# Designing an antibody Fv against an HPr domain-containing protein

The target is an HPr domain-containing protein from Eubacteriales.

Target sequence: MYSTTIYIPDLATAKRFVEVAEKYPDITMSIKSDNLEIDPHSIMGVLSLDLNKRLTLETSDMVTDEFKKDLTPFMADPEA

Starting heavy (HC) and light (LC) chains, each numbered sequentially: VH: EVQLVESGGGLVQPGGSLRLSCAASGFTSSNNSFHWVRQAPGKGLEWVAYINAGLSLTDYADSVKGRFTISADTSKNTAYLQMNSLRAEDTAVYYCSRVGLGRGGSIGFAYWGQGTLVTVSS VL: DIQMTQSPSSLSASVGDRVTITCRASQAIRTKLAWYQQKPGKAPKLLIYAASNLQSGVPSRFSGSGSGTDFTLTISSLQPEDFATYYCQSESYWGTFGQGTKVEIK

Here is the predicted structure of the unmutated complex.
Amino acid sequence: MYSTTIYIPDLATAKRFVEVAEKYPDITMSIKSDNLEIDPHSIMGVLSLDLNKRLTLETSDMVTDEFKKDLTPFMADPEA
Amino acid sequence: EVQLVESGGGLVQPGGSLRLSCAASGFTSSNNSFHWVRQAPGKGLEWVAYINAGLSLTDYADSVKGRFTISADTSKNTAYLQMNSLRAEDTAVYYCSRVGLGRGGSIGFAYWGQGTLVTVSS
Amino acid sequence: DIQMTQSPSSLSASVGDRVTITCRASQAIRTKLAWYQQKPGKAPKLLIYAASNLQSGVPSRFSGSGSGTDFTLTISSLQPEDFATYYCQSESYWGTFGQGTKVEIK
């Protein structure tokens, strides 16, 4: 089980995040925001969230260092 | 009760402009998106435009880029579609829709208005 | 771009029949597929999301299956209110819809 904070502040970032999620079709993952939980392999769902907020990415299994590296661009707080 | 109500459709000449409205009510603040989906007479469904309300984050189908502008007024919980340089092929029923955000990551256009007809004809 | 191709374009059936409609994606979309029902003069209604999950309020005679590129909507026992046009849609690629399948009374 892996959990991290991510930020998706614009459309280009949302598209890149979905592309990353699609590299890992066998990883069960979800994005949580408030009382919502969505599958990040769907661009329609990602784009429906309140993207001004911190988002929580969770996986059901342990993940590789490659997966964690691919997430790095989404972990930086855009206000930092 | 969750509701989407479109308005602003009508008859317009080619090259003309029209502004559609979609008033939303009964939704929680957790669903921030609006979509426009159109259906030409006797044809299938075509996604047109998206906005994430409050961010002015937008996207468009290639067939309408540069001619249509989606916007939102969050104080009125309303989305708009400004349609310029209209062509005969833009003739359609225009639906406002929102994505369903259910458990397990379910995604689909769960909410639809009644549609508003736009006819572009000389 | 992704194309969604439905088959058949139309079919005729009787009340009580088992009806099967297929949808093929031009690229793999995992299970990210939705099915809609539309009656004349009405907005579409979401039936199935994520290939196999029933939307709230949809009768259990509707079921969806498939993954990758080939998907199926099944109506186990057709009812009078099920005569409509059915659309599939990719959830992964910007709202791409199939061309529709019309189910008519025989």
């Amino acid at each position: 089980m892996y959990s991290t904070t991510i930020y998706i502040p614009d459309l280009a970032t949302a598209k890149r995040f979905v592309e990353v999620a699609e590299k890992y079709p066998d990883i069960t993952m979800s994005i949580k925001s408030d009382n919502l939980e969505i599958d990040p392999h769907s661009i329609m769902g990602v784009l429906s969230l309140d993207l001004n907020k911190r988002l929580t990415l969770e996986t059901s299994d342990m993940v590789t260092d490659e997966f964690k590296k691919d997430l790095t661009p989404f972990m930086a707080d855009p206000e930092a | 009760e969750v509701q989407l109500v479109e308005s602003g459709g009508g008859l317009v000449q080619p090259g003309g402009s029209l502004r559609l409205s979609c008033a939303a009510s009964g939704f929680t603040s957790s669903n921030n998106s609006f979509h426009w989906v159109r259906q030409a007479p006797g044809k299938g469904l075509e996604w047109v435009a998206y906005i994430n309300a409050g961010l002015s984050l937008t996207d468009y189908a290639d067939s309408v880029k540069g001619r249509f502008t989606i916007s939102a007024d969050t104080s009125k919980n309303t989305a708009y579609l400004q349609m310029n340089s209209l062509r005969a092929e833009d003739t359609a029923v225009y639906y406002c829709s929102r994505v369903g955000l259910g458990r397990g990551g379910s995604i689909g256009f769960a909410y639809w208005g009644q549609g508003t007809l736009v006819t572009v004809s000389s | 771009d992704i194309q969604m191709t439905q088959s058949p374009s139309s079919l005729s059936a009787s009340v009580g029949d088992r009806v099967t409609i297929t949808c093929r994606a031009s690229q793999a979309i995992r299970t990210k597929l939705a099915w809609y029902q539309q009656k004349p003069g009405k907005a579409p209604k979401l039936l199935i999301y994520a290939a196999s999950n029933l939307q709230s309020g949809v009768p259990s005679r509707f079921s969806g299956s498939g993954s990758g590129t080939d998907f199926t909507l099944t109506i186990s026992s057709l009812q009078p209110e099920d005569f409509a046009t059915y659309y599939c849609q990719s959830e992964s690629y910007w709202g791409t819809f199939g061309q529709g399948t019309k189910v008519e009374i025989k």

All structures and outcomes here come from computation rather than laboratory measurement.

## Trial 1

With HC L57Y, HC F109G and LC Q89T, predicted affinity is far lower than for the starting design, which remains the baseline. Originally, HC L57 lies against target D10 and L11, while HC F109 and LC Q89 both meet target M44. The variant cannot be placed reliably. Stripping cover from the hydrophobic methionine is a plausible cause, but the changes cannot be separated.

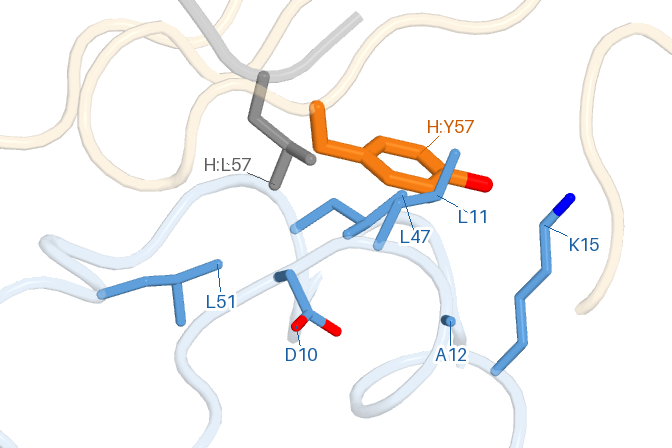
HC L57Y, overlaid on the earlier pose near target D10, L11, A12, K15, L47 and L51, with the old side chain gray, the new orange and the target blue. Here and below, any dashes link polar atoms that lie close in one sampled model; the discussion ignores those that don't recur across predictions.

## Trial 2

HC F109L with LC G95Y underperforms in silico. Both positions adjoin target M44, the phenylalanine closely and the glycine marginally. The new binding geometry is uncertain, though losing one ring and adding another may spoil the fit around that residue.

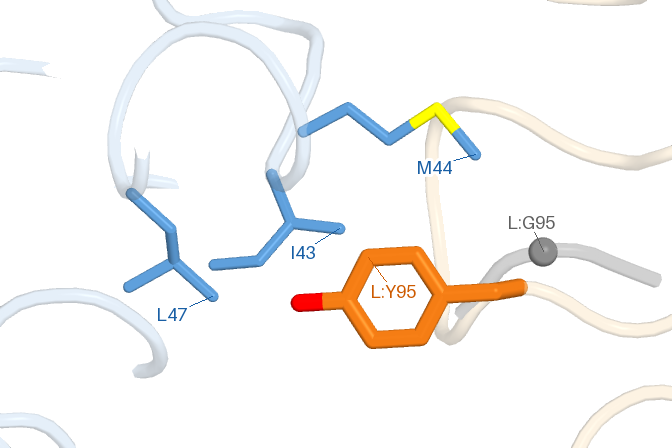
LC G95Y beside target I43, M44 and L47.

## Trial 3

Predicted affinity increases with HC L55Q and HC I107V, and both enter the baseline. The glutamine keeps leucine's contacts with target L51 and N52, and its amide may suit this partly polar loop. Where isoleucine rested on target G45, the shorter valine only grazes S42 and G45. Either change could be responsible.

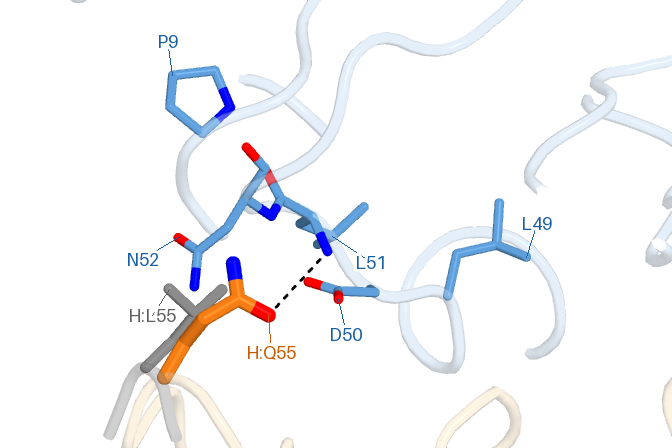
HC L55Q beside target L49, D50, L51 and N52.

## Trial 4

Together, HC L101N, HC G108F and LC K32R are predicted to be advantageous and are carried forward. LC R32 keeps lysine's salt bridge to target D39 and adds hydrogen bonds to target H41 and the P25 backbone. Arginine's broad guanidinium group can serve several partners at once, which may explain the gain. HC N101 gives up leucine's packing against target L36 and S48, and HC F108 finds no lasting contact.

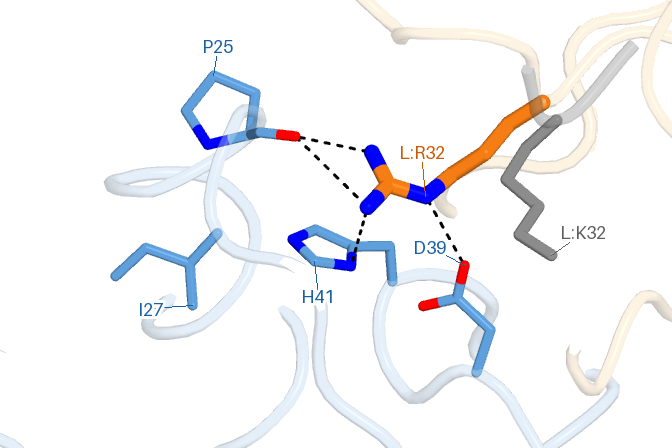
LC K32R among target P25, I27, D39 and H41, with the old binder overlaid on the new pose.

## Trial 5

HC G105T alone sharply decreases predicted affinity. The glycine's backbone hydrogen bond to the backbone of target D39 disappears, the binder shifts, and HC V107 leaves target M44 and G45. New contacts from HC R103 do not compensate. This point in CDR-H3 probably needs glycine's small size or conformational freedom.

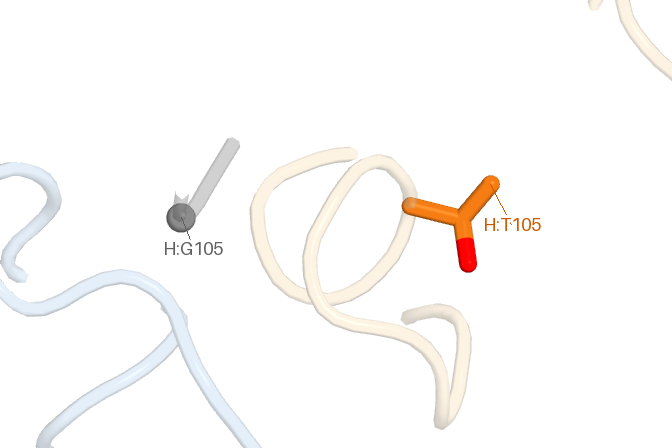
HC G105T, with the old binder overlaid on the new pose.

## Trial 6

HC N31D and LC S92N leave predicted affinity about the same and are not kept. HC D31 loses asparagine's hydrogen bond to the target S48 backbone, while LC N92 gains bonds to the backbone of target H41 and I43. Loss and gain may cancel.

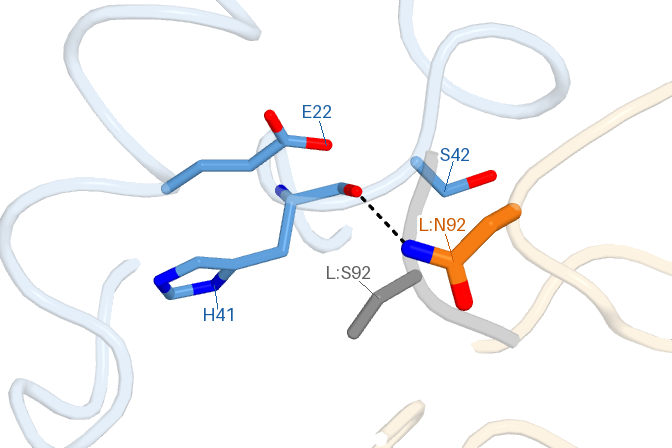
LC S92N near target E22, H41 and S42.

## Trial 7

LC Y93G outperforms the baseline in silico and is adopted. The tyrosine's packing against target V18 and E22 goes, but the backbone hydrogen bonds to target H41 and I43 survive, and LC R32 gains one to the target I27 backbone. The main chain seems to be what matters here, and removing the ring may let neighbouring residues settle better.

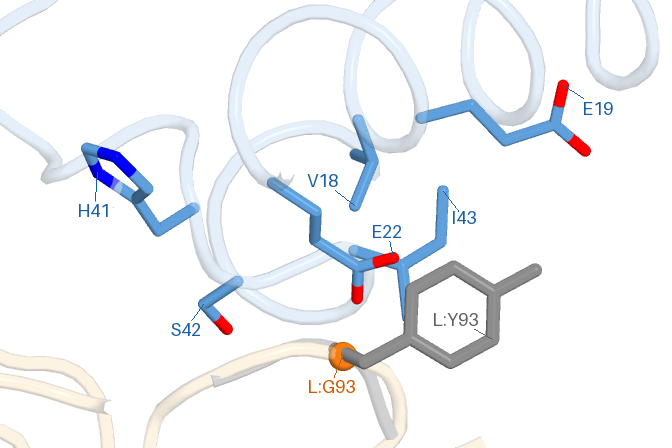
LC Y93G beside target V18, E22, H41 and I43.

## Trial 8

A variant carrying HC V99E, HC G104E and LC R32K is expected to be a much weaker binder. No dependable model of the complex emerges, so only the old contacts offer clues. One glutamate replaces a valine touching hydrophobic target M44, and the other sits near acidic target E37 and D39, where repulsion is likely. Lysine may also fail to sustain arginine's hydrogen bonds.

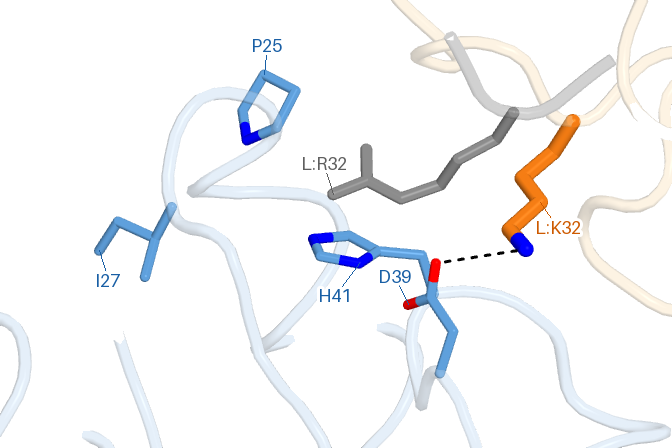
LC R32K near target P25, I27, D39 and H41.

## Trial 9

HC S33T and HC L57F are predicted to be tolerated, without benefit, so the baseline stands. Threonine, like serine, only brushes target L47 and S48. Phenylalanine keeps the contact with target L51 and reaches D10, but this may be offset as HC Q55 loses its bond to target L49 and HC V99 leaves target M44.

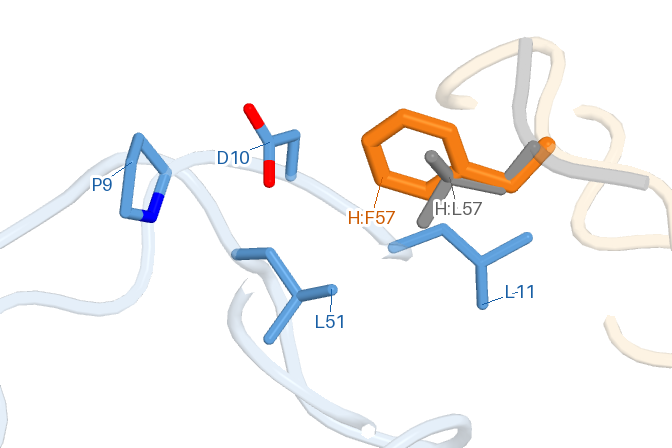
HC L57F beside target P9, D10, L11 and L51.

## Trial 10

With LC R32K alone, predicted affinity is lower. Lysine still pairs with target D39 but loses the hydrogen bonds to target P25, I27 and H41. LC R30 picks up contacts with target D39 and H41, without making up the difference. This reversal isolates arginine's advantage and suggests that positive charge is only part of its contribution.

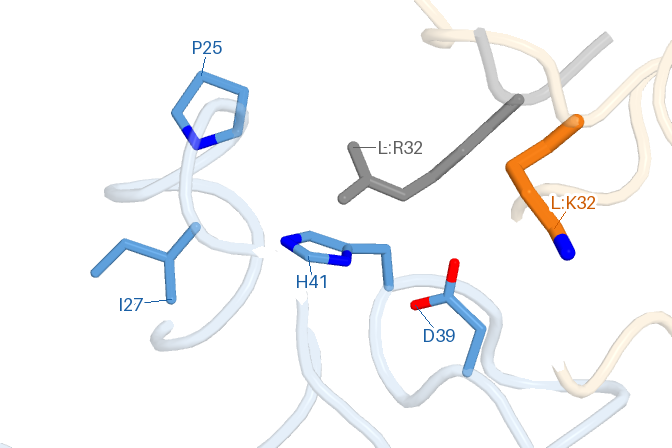
LC R32K with target P25, I27, D39 and H41.

## Trial 11

HC G105S is predicted to be severely damaging. As with threonine, the backbone bond to target D39 is lost and the binder moves. Since even small, unbranched serine does this, the position appears to need glycine itself.

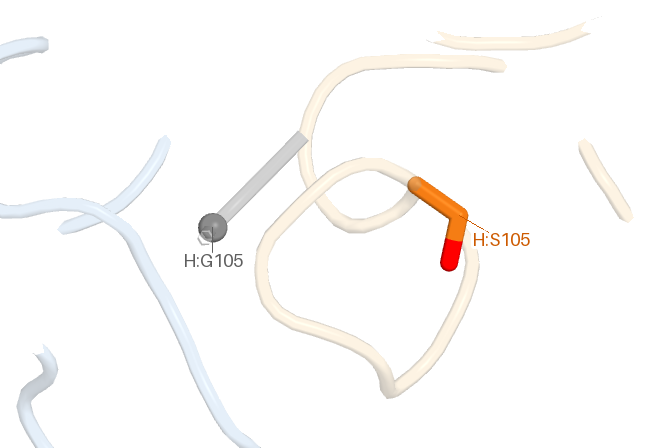
HC G105S, with the old binder superimposed on the new pose.

## Trial 12

Predicted affinity decreases with HC Q55G and LC E91T. Glycine forfeits glutamine's hydrogen bonds to the backbone of target L49 and L51, along with its packing on D50 and L51. LC T91 gains a backbone hydrogen bond to target S42, so the missing glutamine is the likelier cause, although it is not tested alone.

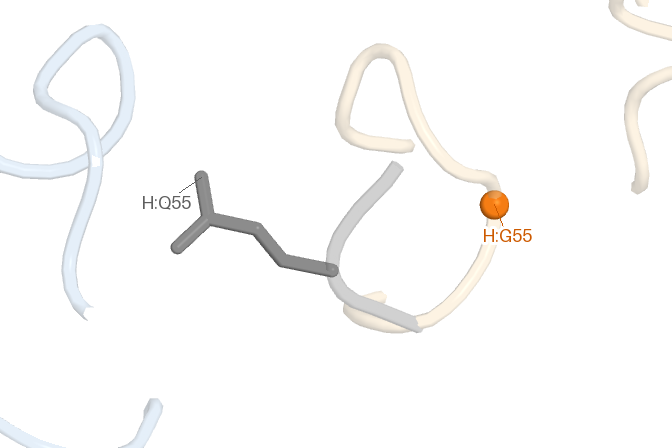
HC Q55G, with the old binder overlaid on the new pose.

## Trial 13

The pair LC S92Y and LC G93L underperforms in silico. LC Y92 makes only glancing contact, as serine did, while LC L93 loses the backbone bonds to target H41 and I43. Adjacent bulky side chains may keep CDR-L3 from lying along the target's main chain.

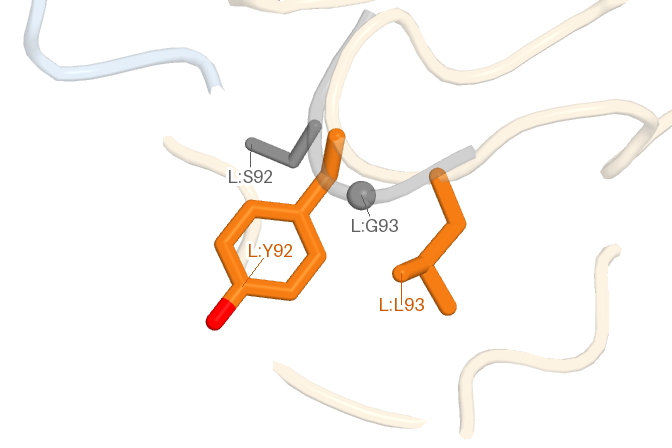
LC S92Y and LC G93L, with the old binder overlaid on the new pose.

## Trial 14

HC S33T with LC R32T is expected to give a weaker binder. HC T33 again makes little contact. LC T32, short and neutral, loses the salt bridge to target D39 and all of arginine's hydrogen bonds to the target. Because HC S33T was part of a tolerated pair in trial 9, suspicion falls on the light-chain change.

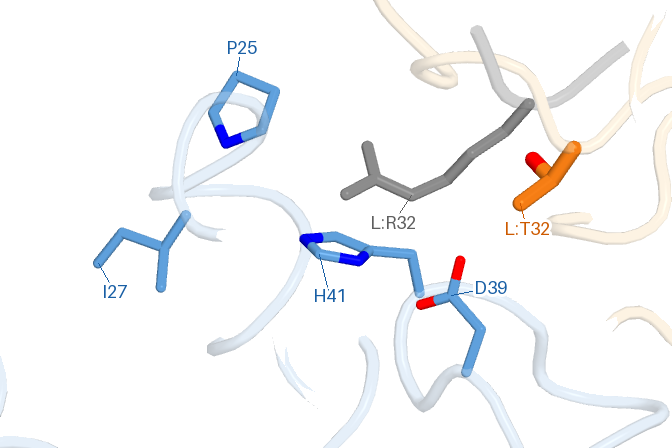
LC R32T near target P25, I27, D39 and H41.

## Trial 15

Combining HC N101L, LC R32L and LC E91D makes predicted affinity far lower. HC L101 gains packing against target L36, and LC D91 bonds to target S42 and touches M44. LC L32, however, retains only packing against target H41. Losing arginine's polar network probably outweighs the gains, and the departure of HC H35 and V99 from target M44 may add to the cost.

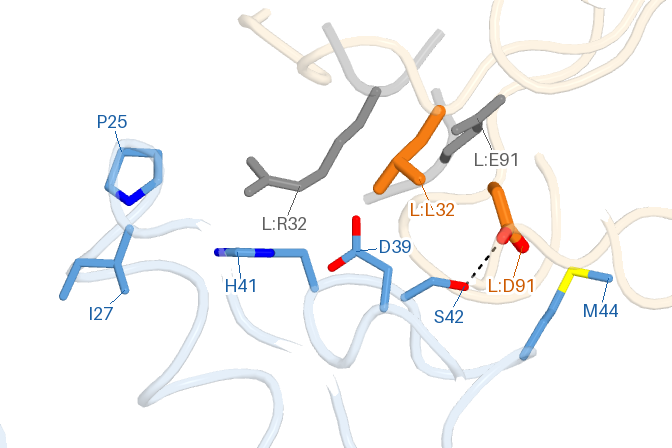
LC R32L and LC E91D near target P25, I27, D39, H41, S42 and M44.

## Trial 16

Predicted affinity is higher with HC S33I and HC N101L, and both are kept. Isoleucine rests against target S48 and leucine against target I38, residues that their polar predecessors only skimmed. LC A28 also gains contact with target P25. Better hydrophobic filling is a reasonable explanation, though neither change earns the credit alone.

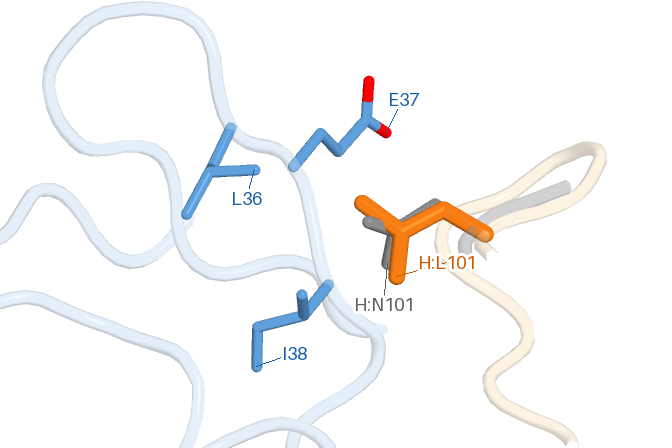
HC N101L beside target L36, E37 and I38.

## The resulting design and what the target favors

The best design comes from trial 16, with far higher predicted affinity than the start. It carries HC S33I, L55Q, I107V and G108F, plus LC K32R and Y93G. HC position 101 is back to leucine.

Final sequences: VH: EVQLVESGGGLVQPGGSLRLSCAASGFTSSNNIFHWVRQAPGKGLEWVAYINAGQSLTDYADSVKGRFTISADTSKNTAYLQMNSLRAEDTAVYYCSRVGLGRGGSVFFAYWGQGTLVTVSS VL: DIQMTQSPSSLSASVGDRVTITCRASQAIRTRLAWYQQKPGKAPKLLIYAASNLQSGVPSRFSGSGSGTDFTLTISSLQPEDFATYYCQSESGWGTFGQGTKVEIK

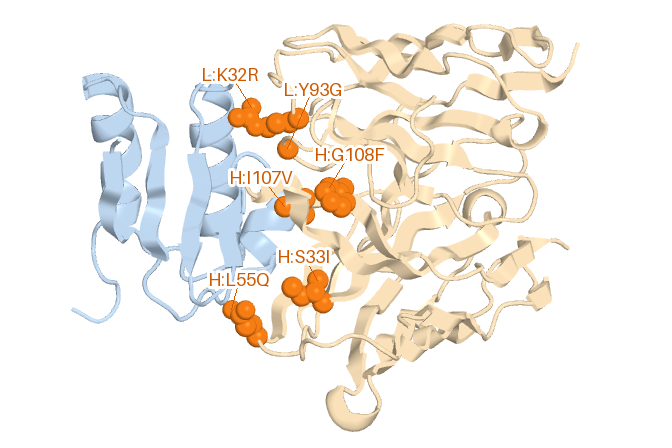
The whole final complex, with the target pale blue, the binder pale orange and side chains that differ from the start as orange spheres.

The predictions most clearly favor arginine at LC 32, linking target D39, H41 and the P25 and I27 backbone, and glycine at HC 105 and LC 93, where the binder's main chain bonds to the target's.

With less certainty, since the changes came in groups, they favor glutamine at HC 55 for the target backbone at L49 and L51, aliphatic side chains at HC 33 and 101, and hydrophobic cover for target M44 from HC V107 and F109. HC Y50, HC D59 and LC W94 also contribute contacts around target L47 and K15, but are never varied.

The predictions argue against adding a side chain at HC 105 or replacing LC R32, even with lysine. More tentatively, they discourage crowding LC 92 and 93, shrinking HC F109, and introducing acidic residues near target M44, E37 and D39.